Scientist: The target is a cytosolic protein from Tumebacillus.

Target sequence: MELNTHQELMKVREFLKQYAIIVYTGSPLDDIVLMDLELEDLYEDKHLEASEYTKFKLALRRAYSELENGRQR

Starting minibinder: SNKLSAAEVAALSPPQRLLYETLQQLQRYAEEQGLSLEEALRRTQPGARYVKLPGMKKLVTKRSLRRLVKEVEAQ

Modelled complex:
Amino acid sequence: MELNTHQELMKVREFLKQYAIIVYTGSPLDDIVLMDLELEDLYEDKHLEASEYTKFKLALRRAYSELENGRQR
Amino acid sequence: SNKLSAAEVAALSPPQRLLYETLQQLQRYAEEQGLSLEEALRRTQPGARYVKLPGMKKLVTKRSLRRLVKEVEAQ
Repeated sequence: MELNTHQELMKVREFLKQYAIIVYTGSPLDDIVLMDLELEDLYEDKHLEASEYTKFKLALRRAYSELENGRQR
Repeated sequence: SNKLSAAEVAALSPPQRLLYETLQQLQRYAEEQGLSLEEALRRTQPGARYVKLPGMKKLVTKRSLRRLVKEVEAQ
């Protein structure tokens, strides 16, 4: 996974950690899916602005795509 | 009902696709038991934050699934 994608993914993990949400299932792809669902719940509860939510959603999408495309080639 | 076409499913993001598939499985369970979706969800792993329905391989947040169930039942 590229360094920039990794750094942006870590920002999402750090944000979720502020709400005591720690997602480590043993599968990075499964982790990203659960993080996306948790982020959406926080957004619906008004814990972040739309611009920041959009940035975090894009970070998760990039990380998922890079990990999925990089698997076993 | 709440069934999407194959093209619509293919357009969903991975998290949304997992939620949709989990909802479909929950609906089959509800129909088999004669329950509403909300009642079926309430029986699913009470108190757990993340749930995996029988026949599914991956977890979803129970709260996201509950929100989706409420949206479907409100319509």

Structures and binding changes alike come from a model's assessment of each variant's interface, not from measurement.

Rate K58->W + L59->M + S64->N as positive, negative, or null for affinity. Binder K58 forms a salt bridge with target D30, L59 rests against target L34, and S64 hydrogen-bonds to target D41.

Colleague: Strongly negative, the prediction says. The variant has no reliable placement, so its contacts are unknown. The new side chains may fit poorly, but no single mutation can be blamed. The starting sequence remains the working design.

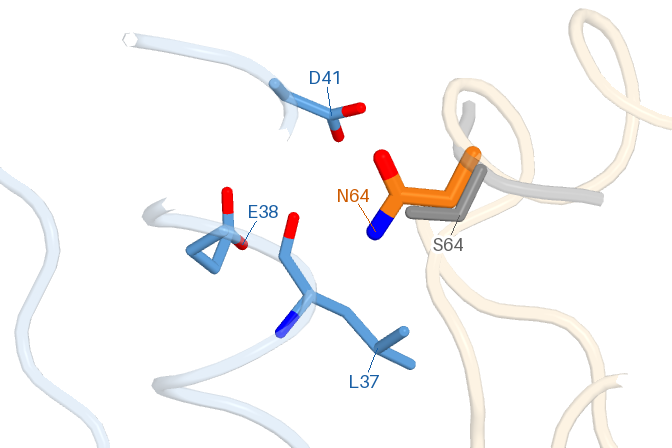
S64->N overlaid on the earlier pose near target L37, E38 and D41, with the old side chain gray, the new one orange and target residues blue. Throughout, dashed lines are the polar contacts of just the one model drawn; the description keeps to bonds found in a majority of the models.

Scientist: How does Y50->F + R67->H alter recognition of the target? Binder Y50 touches target L34 and hydrogen-bonds to E38, while binder R67 pairs with target E40 and D41.

Colleague: Predicted recognition worsens sharply, and no convincing complex emerges. Phenylalanine lacks the hydroxyl and histidine is mostly uncharged, so both may give up polar links to this acidic surface.

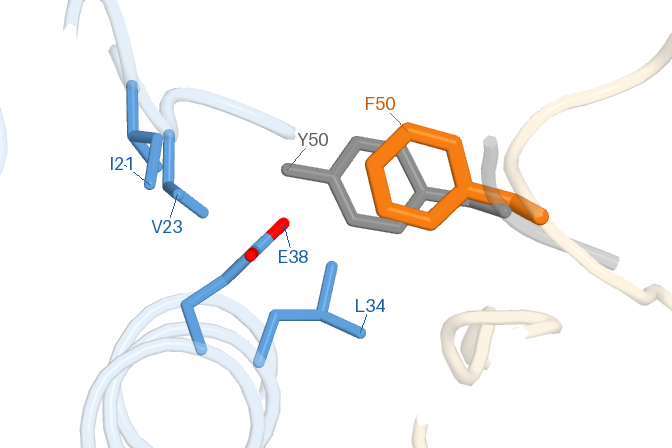
Y50->F overlaid on the earlier pose, near target I21, V23, L34 and E38.

Scientist: Is the L59->S + R63->E + S64->D variant a weaker or stronger partner? Binder L59 meets target L34, R63 pairs with target D45, and S64 hydrogen-bonds to target D41.

Colleague: Much weaker, by prediction, with no dependable binding arrangement. New carboxylates facing target D41 and D45 probably cause repulsion, while serine offers little nonpolar surface.

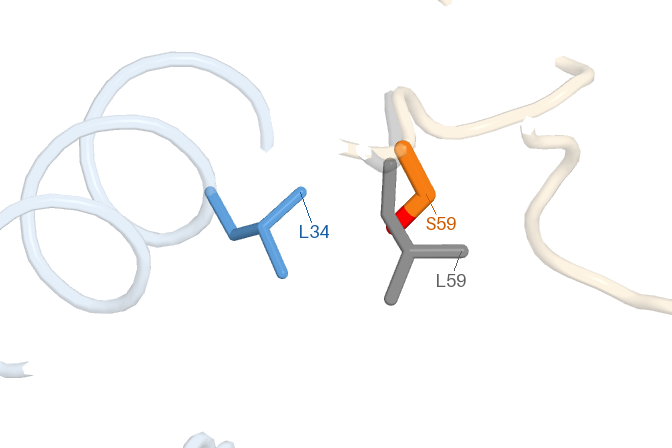
L59->S overlaid on the earlier pose, beside target L34.

Scientist: Rate Q25->N for affinity. Q25, in the binder's second helix, has no lasting contact with the target.

Colleague: Positive, according to the model, and this becomes the working design. N25 makes no lasting contact either. Elsewhere, binder L18 replaces P15 against target V33, and binder Q16 and S64 lose their hydrogen bonds to target E40 and D41. These shifts don't readily explain the gain.

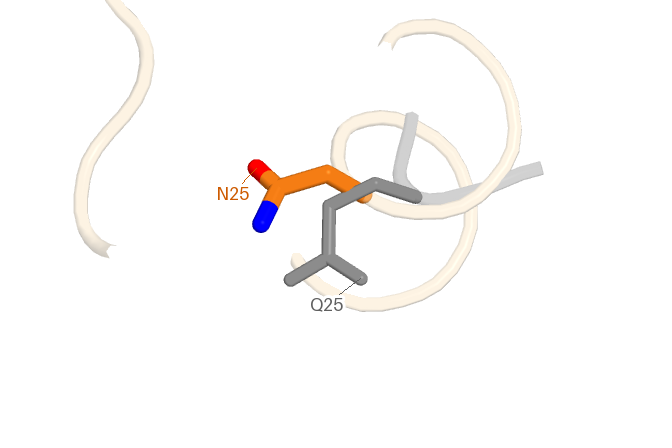
Q25->N, with no target residue close enough to be drawn.

Scientist: How does L19->V + L59->I + R63->P alter recognition? The binder's two leucines touch target L37 and L34 respectively, and its R63 lies against target D41 and pairs with D45.

Colleague: Modelled recognition becomes far worse, leaving the binder's position uncertain. Proline removes a charge and may distort the fourth helix, while the beta-branched replacements may fit the target's leucines less well.

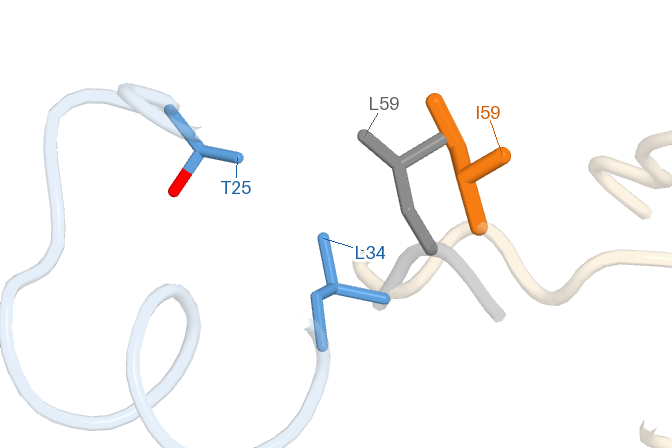
L59->I overlaid on the earlier pose, near target T25 and L34.

Scientist: Does Y50->T + S64->D make a weaker or stronger partner? Binder Y50 contacts target L34 and E38, and S64 now only grazes target L37 and D41.

Colleague: A much weaker one is predicted, with no trustworthy contacts to inspect. Threonine is probably too short to replace tyrosine, and aspartate would put negative charge beside target D41.

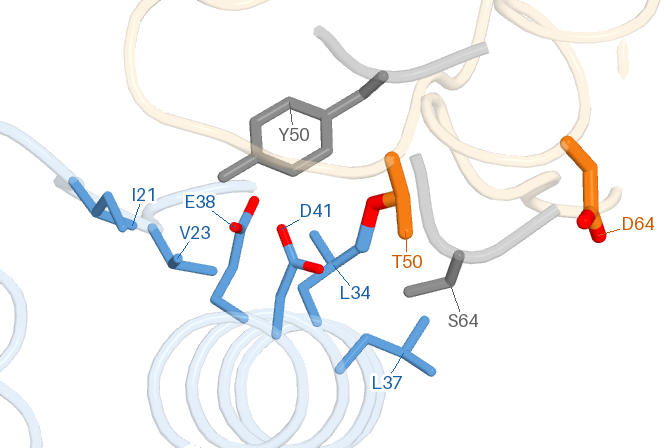
Y50->T + S64->D, with target L34, L37, E38 and D41.

Scientist: Is L18->E + Y50->R + R67->A positive, negative, or null? Binder L18 touches target V33, Y50 meets target L34 and E38, and R67 pairs with target D41.

Colleague: Heavily negative for predicted affinity, and the model finds no clear way to seat the binder. Glutamate would face a nonpolar valine and alanine cannot form a salt bridge. Arginine might complement target E38, but gives up the aromatic ring.

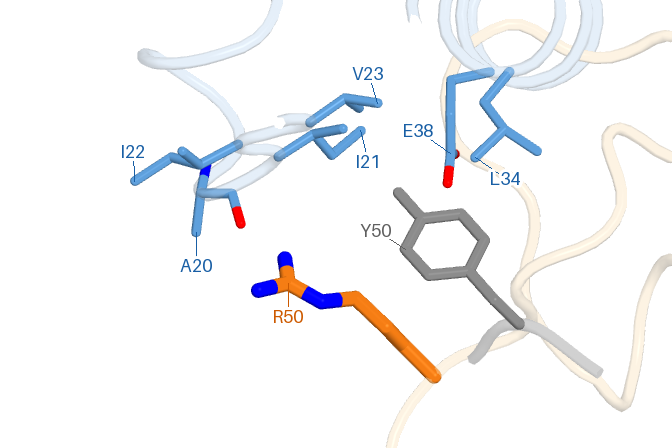
Y50->R overlaid on the earlier pose, near target I21, V23, L34 and E38.

Scientist: How does R49->E alone alter recognition? This binder loop arginine leans on target I21 and forms a salt bridge with E38.

Colleague: Recognition falls steeply in the prediction, with no credible bound arrangement. Here one mutation is responsible, probably because it turns attraction to target E38 into repulsion. R49 stays.

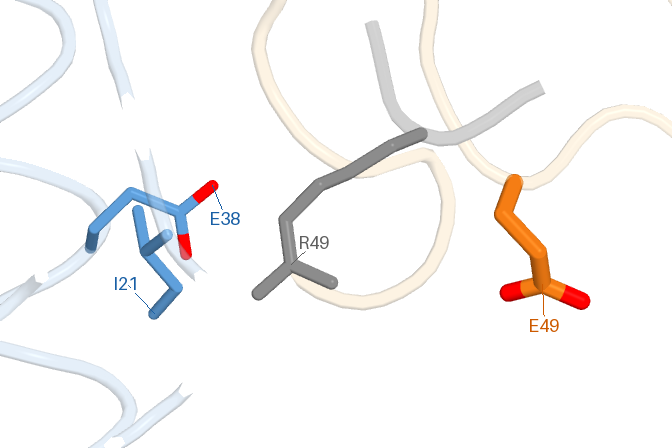
R49->E overlaid on the earlier pose, beside target I21 and E38.

Scientist: Is the R63->K variant weaker or stronger? Binder R63 rests against target D41 and pairs with D45.

Colleague: Apparently neither, as modelled. Lysine keeps both interactions, suggesting that either long, positive side chain serves. Binder P15 takes over from L18 at target V33, and binder V60 gains contact with target L37. The working design keeps arginine.

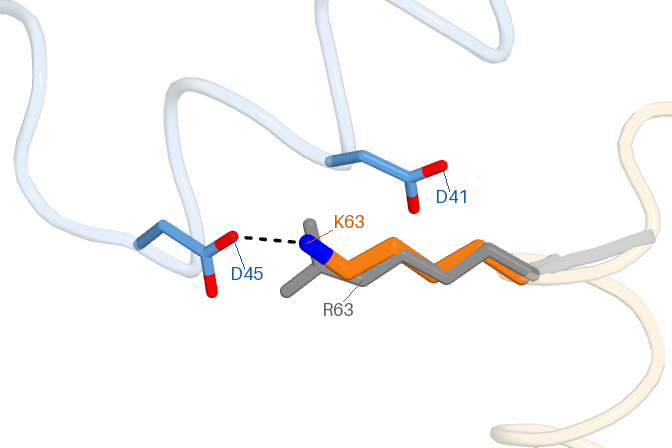
R63->K, with target D41 and D45.

Scientist: Rate K58->S + L59->P for affinity. In the binder's loop, K58 pairs with target D30 and L59 touches target L34.

Colleague: Positive, the model suggests, and both join the working design. S58 hydrogen-bonds to target D30, while P59 sits against D30 and L34. Binder P15 and V60 gain contact with target V33 and L37 respectively. Binder R49 leaves target I21, and Y50 retains only its hydrogen bond at target E38. Proline may steady the loop in a useful shape, though the credit cannot be divided. The salt bridge from position 58 seems dispensable here.

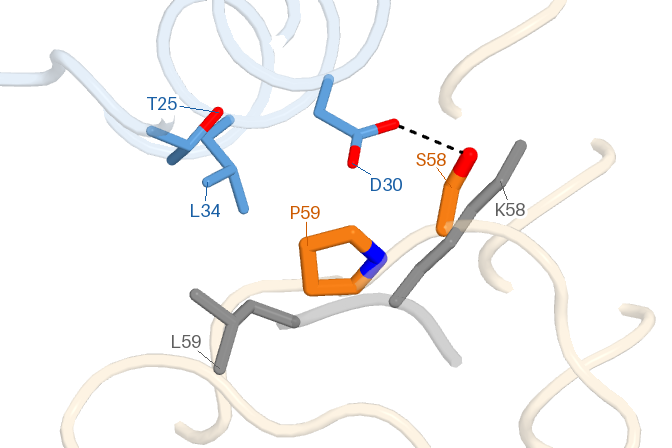
K58->S + L59->P, with target T25, D30 and L34.

Scientist: How does Y50->F by itself alter recognition? Binder Y50 lies against target L34 and hydrogen-bonds to E38.

Colleague: Computed recognition is far poorer, and the binder has no reliable position. Only the hydroxyl is removed, so its hydrogen bond to target E38 is probably important. The ring alone seems insufficient.

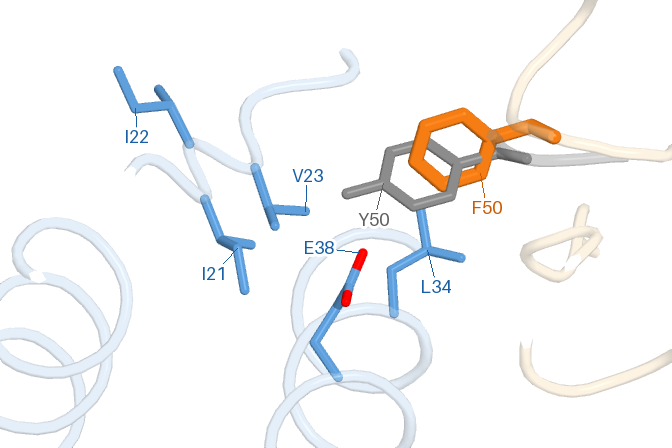
Y50->F overlaid on the earlier pose, among target I21, I22, V23, L34 and E38.

Scientist: Is Y50->D weaker or stronger? It replaces the same tyrosine at target L34 and E38.

Colleague: Far weaker, the model indicates, with no settled complex. Aspartate loses the ring, normally cannot donate that hydrogen bond, and probably repels target E38. The working design keeps Y50.

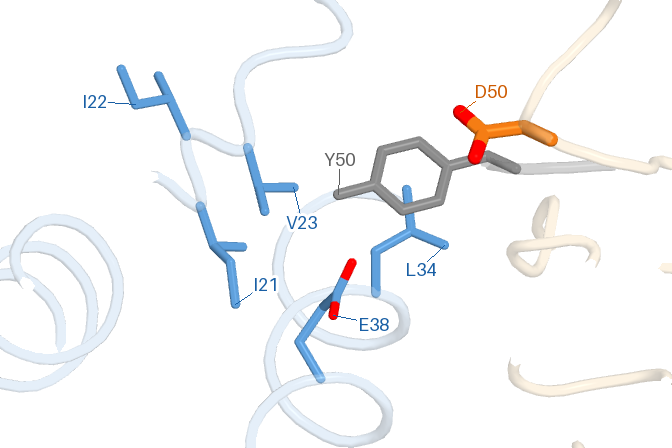
Y50->D overlaid on the earlier pose, among target I21, I22, V23, L34 and E38.

Scientist: Rate P14->A + P59->V + R63->E. Binder P14 touches target Y64, P59 meets target D30 and L34, and R63 contacts target D41 and D45.

Colleague: Strongly negative for expected affinity, and the new contacts cannot be read. Reversing the charge beside two target aspartates is a plausible cause, though losing both prolines could also loosen the binder's backbone.

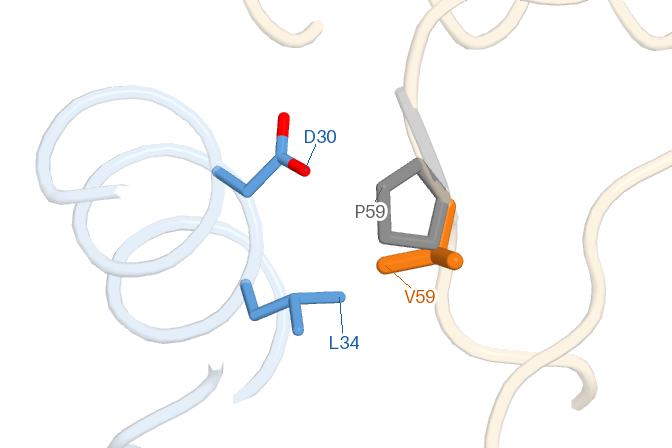
P59->V, with target D30 and L34.

Scientist: How does L18->A + E32->K + R63->K alter recognition? Binder L18 touches target V33, E32 has no consistent target contact, and R63 lies against target D41 while pairing with D45.

Colleague: Predicted recognition improves, and all three enter the working design. K63 forms salt bridges with both target D41 and D45, A18 only brushes target V33, and K32 has no regular partner on the target. Binder K52 now pairs with target D30, while S58 loses its hydrogen bond there and P15 leaves target V33. Since R63->K alone makes little difference earlier, the other mutations or the combination may matter. E32->K could help by making the binder more positive toward an acidic surface.

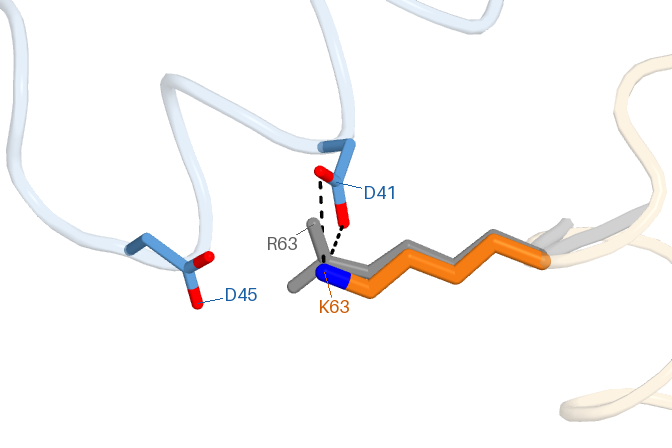
R63->K, beside target D41 and D45.

Scientist: Is L19->H + Y50->F + K63->R a weaker or stronger partner? Binder L19 touches target L37, Y50 meets target L34 and E38, and K63 bridges target D41 and D45.

Colleague: Much weaker in the model, which gives no dependable placement. Losing the tyrosine hydroxyl may be enough, given the earlier result for Y50->F alone. A polar histidine against target L37 could add to the cost.

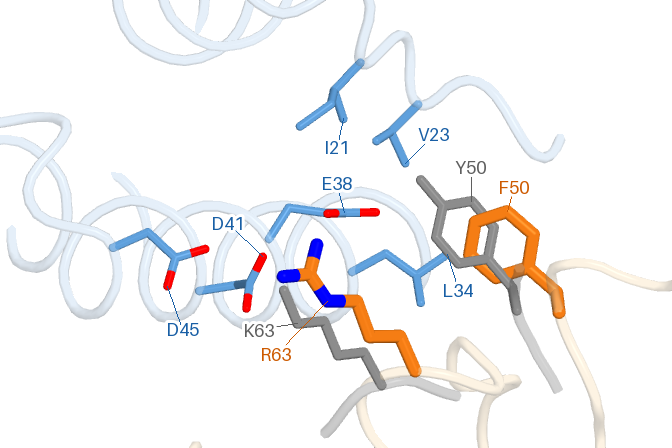
Y50->F + K63->R overlaid on the earlier pose, near target L34, E38, D41 and D45.

Scientist: Is P14->M + T61->N positive, negative, or null? Binder P14 rests on target Y64, and T61 sits against target L37 and E38.

Colleague: Markedly negative for predicted affinity, with the bound geometry unresolved. Methionine trades a rigid ring for a flexible chain, and asparagine lacks threonine's methyl group. Either could spoil a close fit.

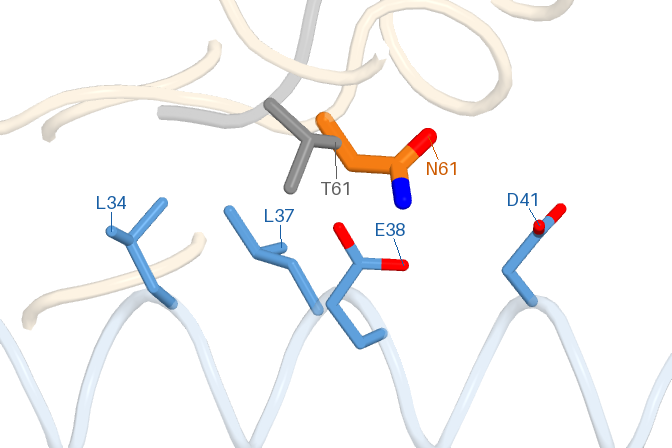
T61->N, with target L34, L37, E38 and D41.

Scientist: How does L19->M + Q27->K + S58->F alter recognition? Binder L19 touches target L37, Q27 has no persistent target contact, and S58 now rests against target V33.

Colleague: Predicted recognition is essentially unchanged, so these are not carried forward. M19 still meets target L37, K27 makes no lasting contact, and F58 spreads across target L29, D30, V33 and Y64. Binder R67 gains contact with target E44, but binder K52 loses its salt bridge to target D30, which may offset the added packing.

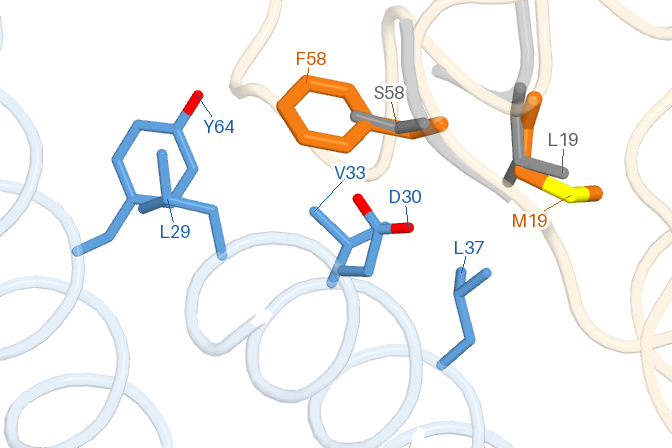
L19->M + S58->F, with target L29, D30, V33, L37 and Y64.

Scientist: Which design is best overall?

Colleague: The one carrying L18->A + Q25->N + E32->K + K58->S + L59->P + R63->K. It is predicted to bind far better than the start, and its interface is modelled with confidence.

Final sequence: SNKLSAAEVAALSPPQRALYETLQNLQRYAEKQGLSLEEALRRTQPGARYVKLPGMKSPVTKKSLRRLVKEVEAQ

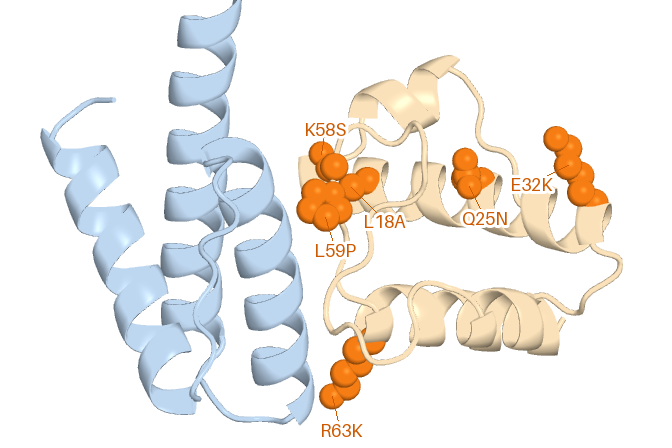
The whole final complex, with the target pale blue, the binder pale orange and side chains that differ from the start as orange spheres.

Scientist: What does this target want from a binder?

Colleague: The predictions favor nonpolar contact with the target's helical V33, L34 and L37, surrounded by positive charges and hydrogen-bond donors for its acidic residues. The clearest evidence is at target E38, which is served by binder R49 and by Y50 with its hydroxyl intact. Binder position 63 suits lysine or arginine, facing target D41 and D45. In the final model, binder K52 and R67 add salt bridges to target D30 and E44.

For packing, the favored design puts binder L19, V60 and T61 against target L37, with P15 at target D36 and L37, P59 at target D30 and L34, and P14 at target Y64. These are mostly compact, nonpolar side chains, though none is tested alone. Methionine at binder position 19 and phenylalanine at 58 are tolerated together, without a predicted gain.

The predictions argue against an acid at binder position 49 and against replacing Y50. On the less direct evidence of combined mutations, they also disfavor acids at binder positions 63 and 64 and proline at 63.